# Fitting a minibinder to a DUF1425 protein

The surface this binder covers is built mostly of β-strands, with an exposed backbone edge, a cluster of aromatic side chains and a rim of charges. It belongs to a DUF1425 domain-containing protein from Paraperlucidibaca, and the sequence may represent just one domain.

Target: MNSVNVIDRKMLEQRKTILGTQYDYGKISIGATGASRTATGTLSVHTTIENMTDHTQTLQGRTRFYDENRSPIEDFSAWQRITLPARGSGTYREMSLSNKAGFFYIELKEAQ

Starting binder, 92 residues: MRAVKRVLLDGRPYVLVRDEDGRYSLVPEAEFAAEFPERLPALEALPGDISLEEFVFILWDLARERGARTVTFNYRYPDGSHRNVVPGYEPR

Predicted complex (target, then binder):
């Protein structure tokens, strides 16, 4: 385990209580996120996504990679469509083009 | 839930909060102020208006200080739209 999940049931309930308003944290939960090196040294990243609703959800994900000095080394990857069945799970995966990748961030949004 | 700092992100004011499990969130400042008006003046602000990318660098530093490899945050634009952002880094 090596990820911090901001969107889970415990956090959602605490935030509603503390803020005193209905704070909508979204319809998905981010699960395990990780990274590994391929045989050519490029960085492969992934995150597990869970649909917390009784309805099919369609998301888009993309990733940007940075070298160890926090300089961008590539443009954002193309938006990748991810469809999650009701109460189901999926995985977003992406891989850097460069073997110099050290940092990344994944961005997920609802598909239009 | 602990308020950490005020953040002006892409021109929009937020409060960075951290829960008991160490997870971070950006809460619109107006919503925070409606619930905790006395706590807002005591918070330090990150300098200037920062971009999402600059904020990601801050989160990478926070994650590394705690030995974590990734951190997740959610934020809501004033129009109600959401983004989920998962920064991470290759461990040494």
């Amino acid at each position: 385990m090596n990820s911090v999940n901001v969107i889970d049931r415990k956090m959602l309930e605490q935030r509603k209580t503390i803020l005193g308003t209905q704070y909508d944290y979204g319809k998905i939960s981010i699960g395990a996120t990780g990274a590994s090196r391929t045989a050519t040294g490029t960085l492969s990243v992934h995150t597990t996504i869970e649909n917390m609703t009784d309805h099919t959800q369609t998301l888009q994900g993309r990733t940007r990679f940075y070298d160890e000095n926090r300089s961008p080394i590539e443009d954002f990857s193309a938006w990748q469509r991810i469809t999650l069945p009701a109460r189901g799970s999926g995985t977003y995966r992406e891989m850097s083009l460069s073997n110099k990748a050290g940092f990344f961030y994944i961005e997920l949004k609802e598909a239009q | 839930m602990r308020a950490v700092k005020r953040v002006l992100l892409d021109g929009r004011p937020y409060v960075l909060v951290r829960d008991e499990d160490g997870r971070y969130s950006l809460v619109p400042e107006a919503e925070f102020a409606a619930e905790f008006p006395e706590r807002l003046p005591a918070l330090e602000a990150l300098p200037g208006d920062i971009s999402l990318e600059e904020f990601v660098f801050i989160l990478w530093d926070l994650a590394r200080e705690r030995g974590a490899r990734t951190v997740t945050f959610n934020y809501r634009y004033p129009d109600g739209s959401h983004r989920n952002v998962v920064p991470g880094y290759e461990p040494r």

The binder's fifth strand pairs with the target backbone between G102 and L108, while its second helix lies over target Y66, R70 and F103 to Y105. All structures and effects here are computed, and none has been confirmed by experiment. Substitutions are always in the binder, and each design is compared with the working design, the best so far.

## Y24R and R69W

Y24 has no lasting target contact, and loop residue R69 rests against target N2. What follows from Y24R with R69W?

Predicted binding is essentially unchanged. W69 bonds to the target's N2 backbone and reaches T33, G34 and F104, but binder W60 loses its packing against F104, so gain and loss may cancel.

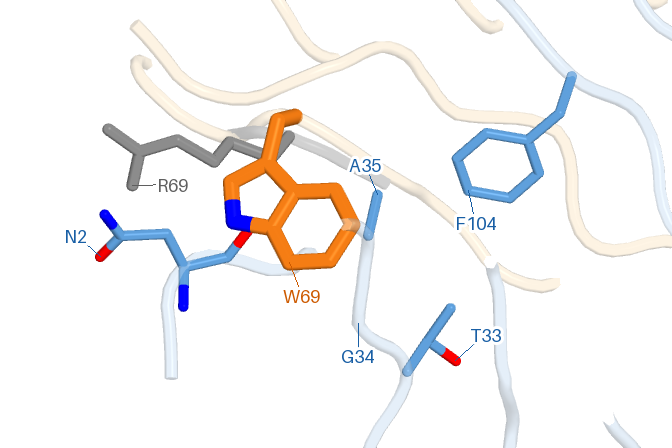
R69W near target N2, T33 and F104, with the old side chain gray, the new one orange and target residues blue. Each close-up shows one of several predicted models, with close polar atoms joined by dashes; some don't hold up in repeat predictions, and the text doesn't count them.

## L26F, V27I and R83F

L26 and V27 make little or no contact, while R83, on the pairing strand, forms a salt bridge with target E107 near positive R62 and K109. How do L26F, V27I and R83F fare?

The calculation has no real preference. F83 still lies against target E107 and K109, and shedding the repulsion perhaps offsets losing the bridge.

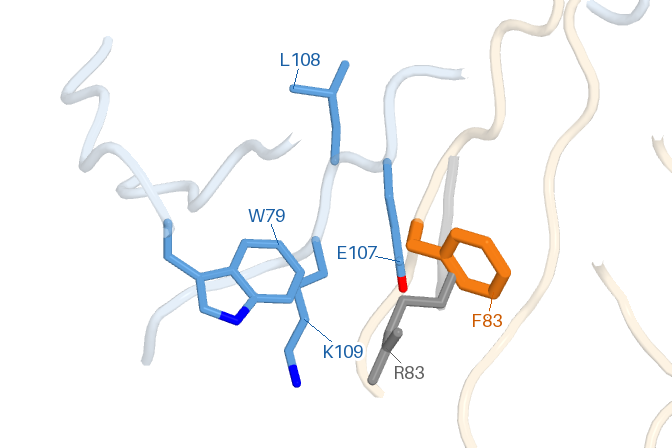
R83F beside target W79, E107 and K109.

## F36Y and V85I

Loop residue F36 has no steady partner, and V85 sits against target Y105. Do the slightly larger side chains of F36Y and V85I matter?

Predicted binding holds level. I85 keeps Y105 and also reaches target E107, suggesting spare room that brings little reward when filled.

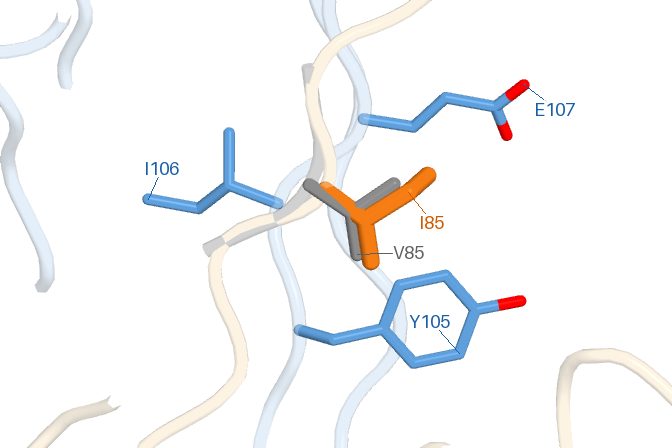
V85I next to target Y105 and E107.

## T70L and V71Y

Loop residue T70 touches target T33 and hydrogen-bonds to the S3 backbone, while V71 has no regular contact. What do T70L and V71Y do?

The calculation is again indifferent. Leucine keeps T33 but has no hydroxyl for the bond. As the binder shifts, its Y89 bonds to target E68, possibly compensating.

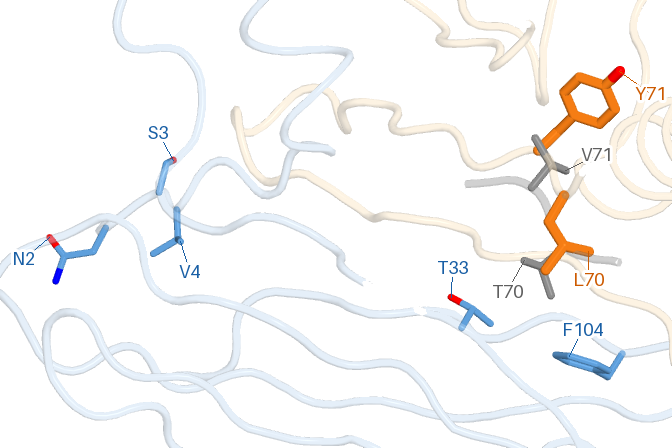
T70L and V71Y with target S3, T33 and F104.

## L43K and N84M

The binder's L43 lacks a steady contact, while N84 touches target I30 and pairs with the L108 backbone. What comes of L43K with N84M?

The pair is predicted to boost binding, and this becomes the working design. M84 keeps the pairing and spreads across target D24, Y25, I28, I30 and L108, while K43 grazes Y23 and Y25. That largely oily patch plausibly suits methionine, but either substitution could be responsible.

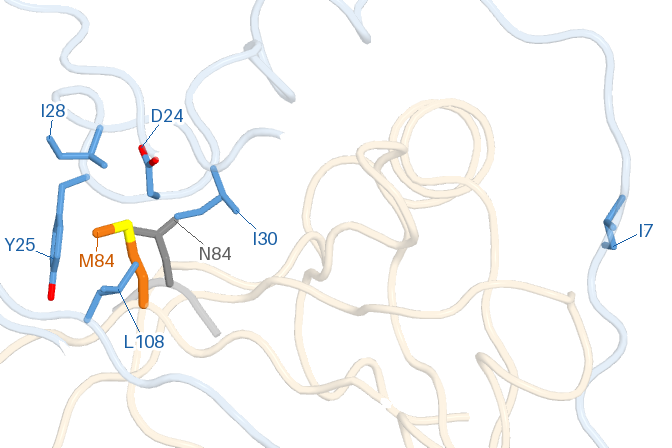
N84M among target Y25, I28, I30 and L108.

## R23E and L40M

Neither R23, in the third strand, nor loop residue L40 now holds a target contact. Can R23E and L40M make a difference?

They are disfavored by the calculation. E23 only brushes the target, while binder Y77 loses a hydrogen bond to target E107 and M84 leaves target Y25. The cost may be indirect.

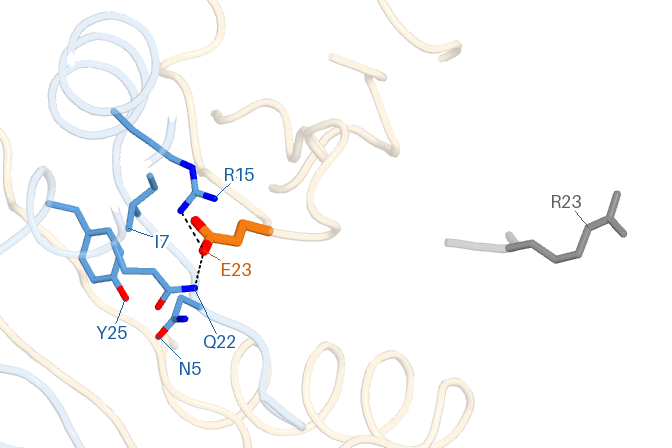
R23E near target N5, I7 and Y25, with the old binder laid onto the new pose.

## F57R, M84N and E90V

Helix residue F57 lies against target Y66 and R70, and M84 covers the patch around I30. E90 touches target A35 and L43 and makes backbone bonds to R37 and G102. Where do F57R, M84N and E90V lead?

They are predicted to boost binding greatly, giving a new working design that retains K43. R57 hydrogen-bonds to the target's R70 backbone despite their like charges, V90 keeps L43 and G102, and the restored N84 still pairs with L108. Binder E53 and W60 gain bonds to target Y105 and the F104 backbone. A better-seated helix may explain the gain, though no single substitution can be credited.

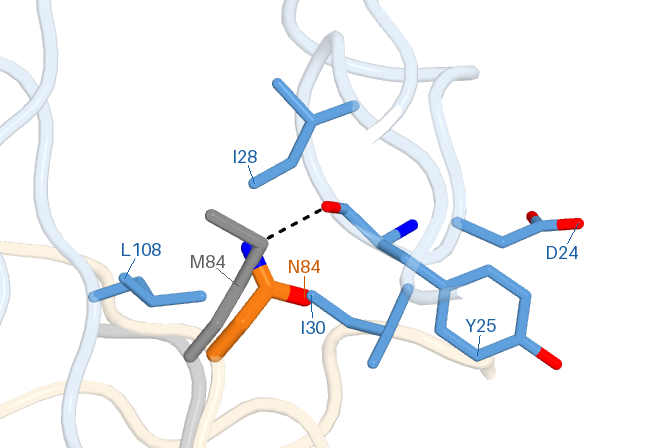
M84N beside target I28, I30 and L108.

## A45E and T72Q

A45 sits in a loop without target contact, and T72, in the fourth strand, touches target I30. What happens with A45E and T72Q?

Predicted binding diminishes sharply. Q72 adds bonds to the target's V4, V6 and G31 backbone, but the binder moves, and its Y77 and R83 lose target E107 and W79, respectively. The new bonds may come at the expense of the overall fit.

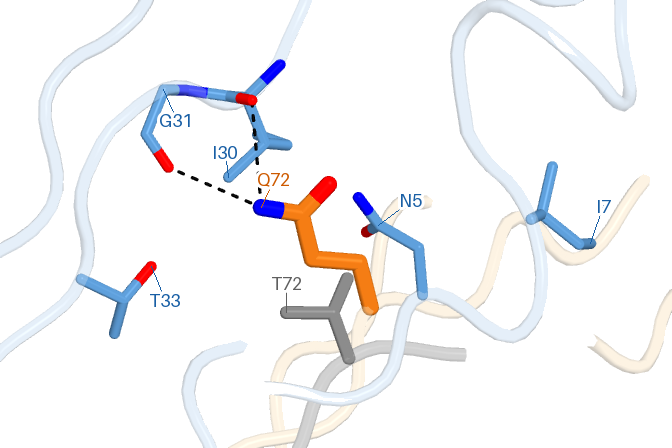
T72Q near target N5, I30 and G31.

## R64K and Y77F

The binder's R64 lies against target F103, and Y77 hydrogen-bonds to target E107. What is the effect of the conservative pair R64K and Y77F?

The calculation strongly disfavors it. K64 still touches F103, but F77 has no hydroxyl to offer E107, and binder E53 loses its bond to target Y105. The missing hydroxyl or the loss of arginine's flat tip could each contribute.

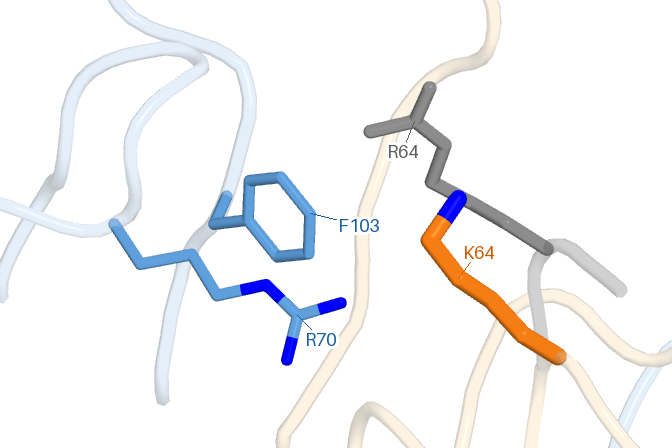
R64K with target R70 and F103.

## L46Q, P47S and T72Q

Loop residues L46 and P47 have no lasting contacts, and T72 meets target I30. How does T72Q do alongside L46Q and P47S?

This design too is predicted to diminish binding greatly. Q72 again bonds to target backbone, while E53 loses its bond to target Y105. Two such results cast suspicion on glutamine here, although it is never tested alone.

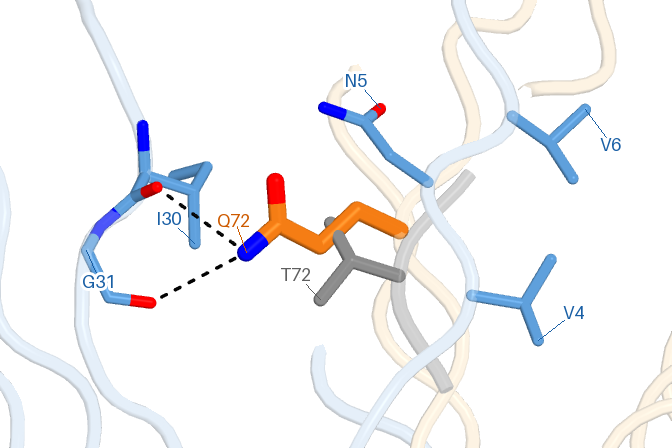
T72Q with target V4, V6, I30 and G31.

## E53D and D61Q

On the helix, E53 forms a salt bridge with target R64 and hydrogen-bonds to Y66 and Y105, while D61 bridges to target R70. What about E53D with D61Q?

They are heavily disfavored by the calculation. The shorter D53 keeps its polar bonds but no longer nestles against Y105, and neutral Q61 scarcely reaches R70. Both reach and charge may matter here.

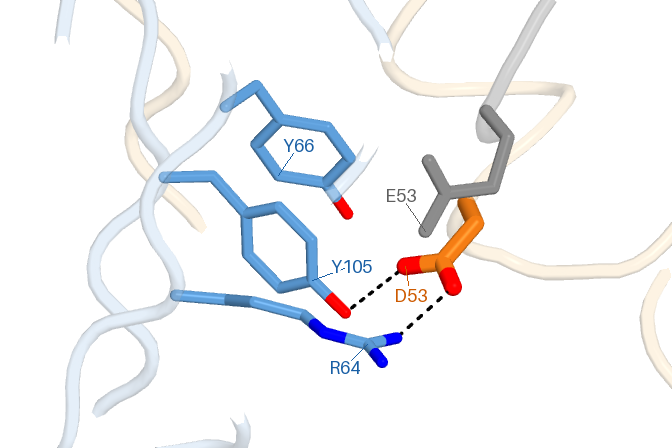
E53D facing target R64, Y66 and Y105.

## L8S, R83M and R92K

L8 has no steady contact. R83 bridges to target E107 and touches W79 and K109, while terminal R92 bridges to target E68. How do L8S, R83M and R92K compare?

They are predicted to diminish binding. M83 and K92 still touch those glutamates, but both salt bridges vanish. Since R83F was tolerated in an earlier combination, the bridge at 83 is unlikely to be the whole explanation.

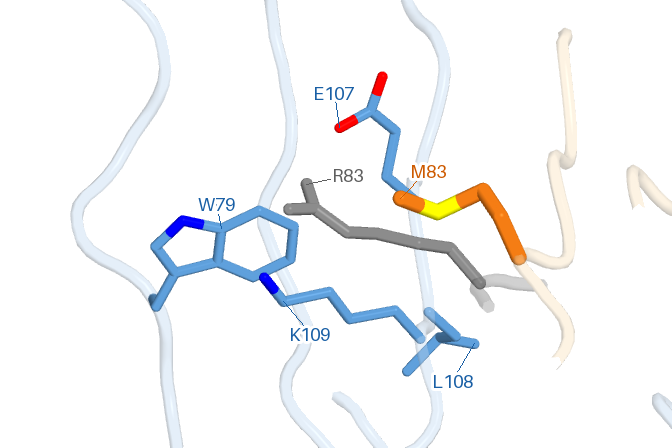
R83M near target W79, E107 and K109, with the old binder laid onto the new pose.

## V56E and W60E

V56 rests on target Y105. W60 sits among target Y66, R70, F103 and F104, bonding to the F104 backbone. What do the acids of V56E and W60E bring?

The calculation disfavors them severely and cannot place the binder reliably, so new contacts are unknown. Putting charges against aromatic rings probably removes the helix's hydrophobic footing.

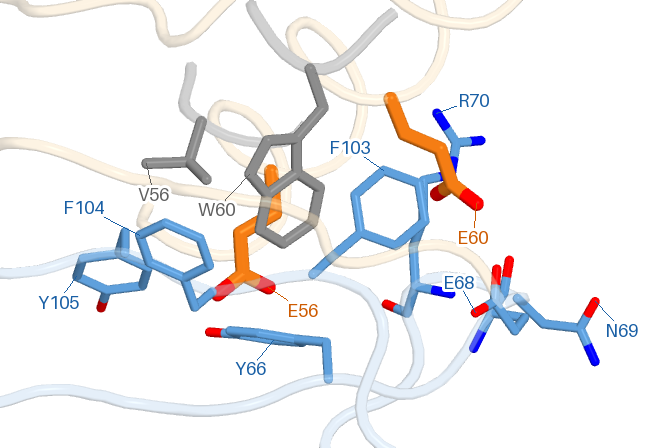
W60E and V56E near target Y66, F103 and Y105, with the variant laid onto the earlier design's pose.

## L8R, L52F and V56N

Helix residues L52 and V56 both touch target Y105, while L8 has no partner. What results from L8R, L52F and V56N?

Predicted binding falls steeply. F52 and N56 still meet Y105, but E53 loses its bond to that ring and W60 its packing against target F104. Added bulk and polarity may unseat the helix, or R8 may disturb the fold.

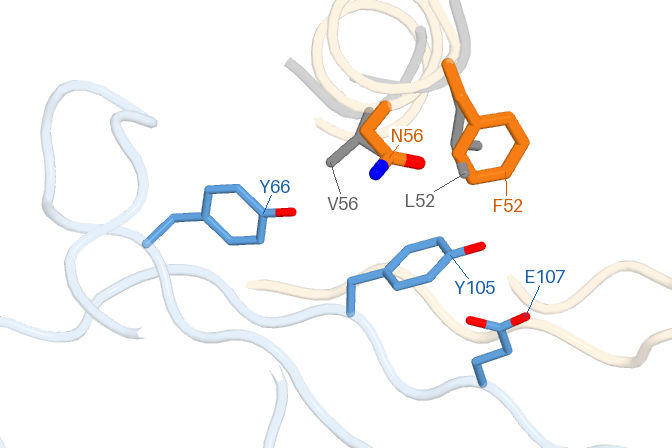
L52F and V56N around target Y105.

## L8I, R64K and N84M

L8 makes no steady contact, binder R64 touches target F103, and N84 meets target I30 and L108. How do L8I, R64K and N84M work together?

The combination is strongly disfavored by the calculation. M84 reaches target I28 and K64 keeps F103, but E53 loses its bond to target Y105. Methionine appeared in a favored design and R64K in a disfavored one, so lysine is the likelier suspect.

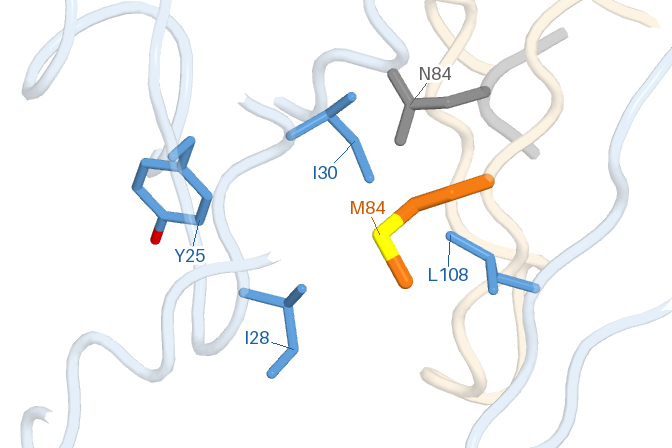
N84M with target I28, I30 and L108.

## E53L and Y89N

E53 links target R64, Y66 and Y105, and Y89, on the pairing strand, lies against target F103. What do E53L and Y89N change?

They are predicted to diminish binding drastically, and no trustworthy bound arrangement emerges. Leucine cannot make glutamate's polar bonds and asparagine offers no ring, so two supports are probably lost together.

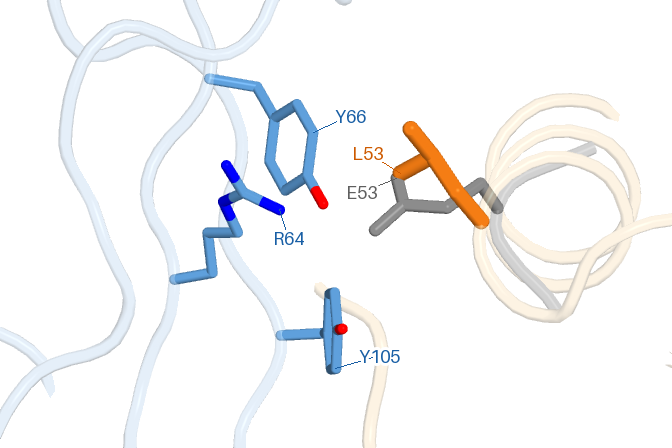
E53L at target R64, Y66 and Y105.

## V56I, R64M and R92W

V56 touches target Y105, binder R64 touches target F103, and R92 bridges to target E68. How do the hydrophobic substitutions V56I, R64M and R92W fare?

They are predicted to diminish binding greatly. I56 and M64 keep their partners, while W92 trades the salt bridge for contact with target A101 and G102. Lost charge may contribute, but the contacts do not single out a cause.

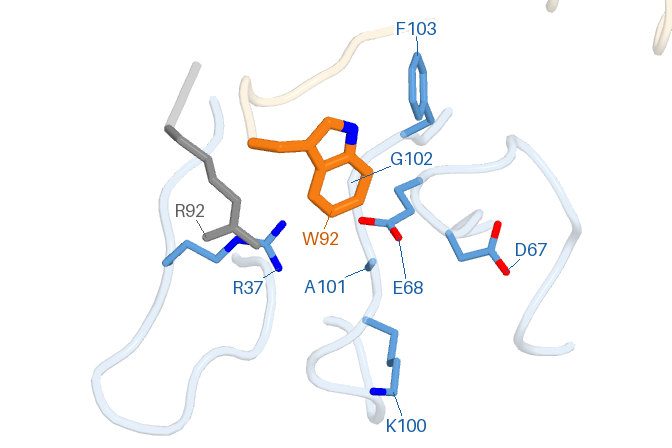
R92W near target E68, A101 and G102, with the old binder laid onto the new pose.

## What this target wants

The best design carries L43K, F57R and E90V. Its interface is confidently modelled, and it is predicted to bind far better than the start.

Final binder: MRAVKRVLLDGRPYVLVRDEDGRYSLVPEAEFAAEFPERLPAKEALPGDISLEEFVRILWDLARERGARTVTFNYRYPDGSHRNVVPGYVPR

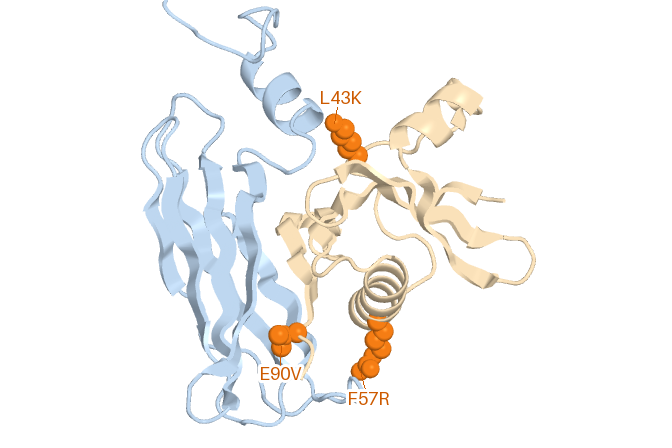
The final complex, with the target pale blue, the binder pale orange and side chains that differ from the start as orange spheres.

The predictions favor a strand whose positions 84, 86, 88 and 90 pair with the backbone of target L108, I106, F104 and G102. Beside it, they favor a large aromatic, W60, in the target's aromatic cluster, compact hydrophobic L52 and V56 against target Y105, and Y89 against target F103.

Around that core, they favor matched polar groups: binder E53 for target R64, Y66 and Y105, D61 for R70, Y77 and R83 for E107, and R92 for E68. Binder R57 bonds to the target's R70 backbone, and every design that replaces binder R64 is strongly disfavored.

Binder positions 69, 70, 83 and 85 tolerated substitution in the starting design. The calculations argue against polar or charged residues at 56 and 60, shortening or neutralizing the helix's acids, and glutamine at 72, even when it adds hydrogen bonds. Because every design changes several residues, each of these preferences remains an inference.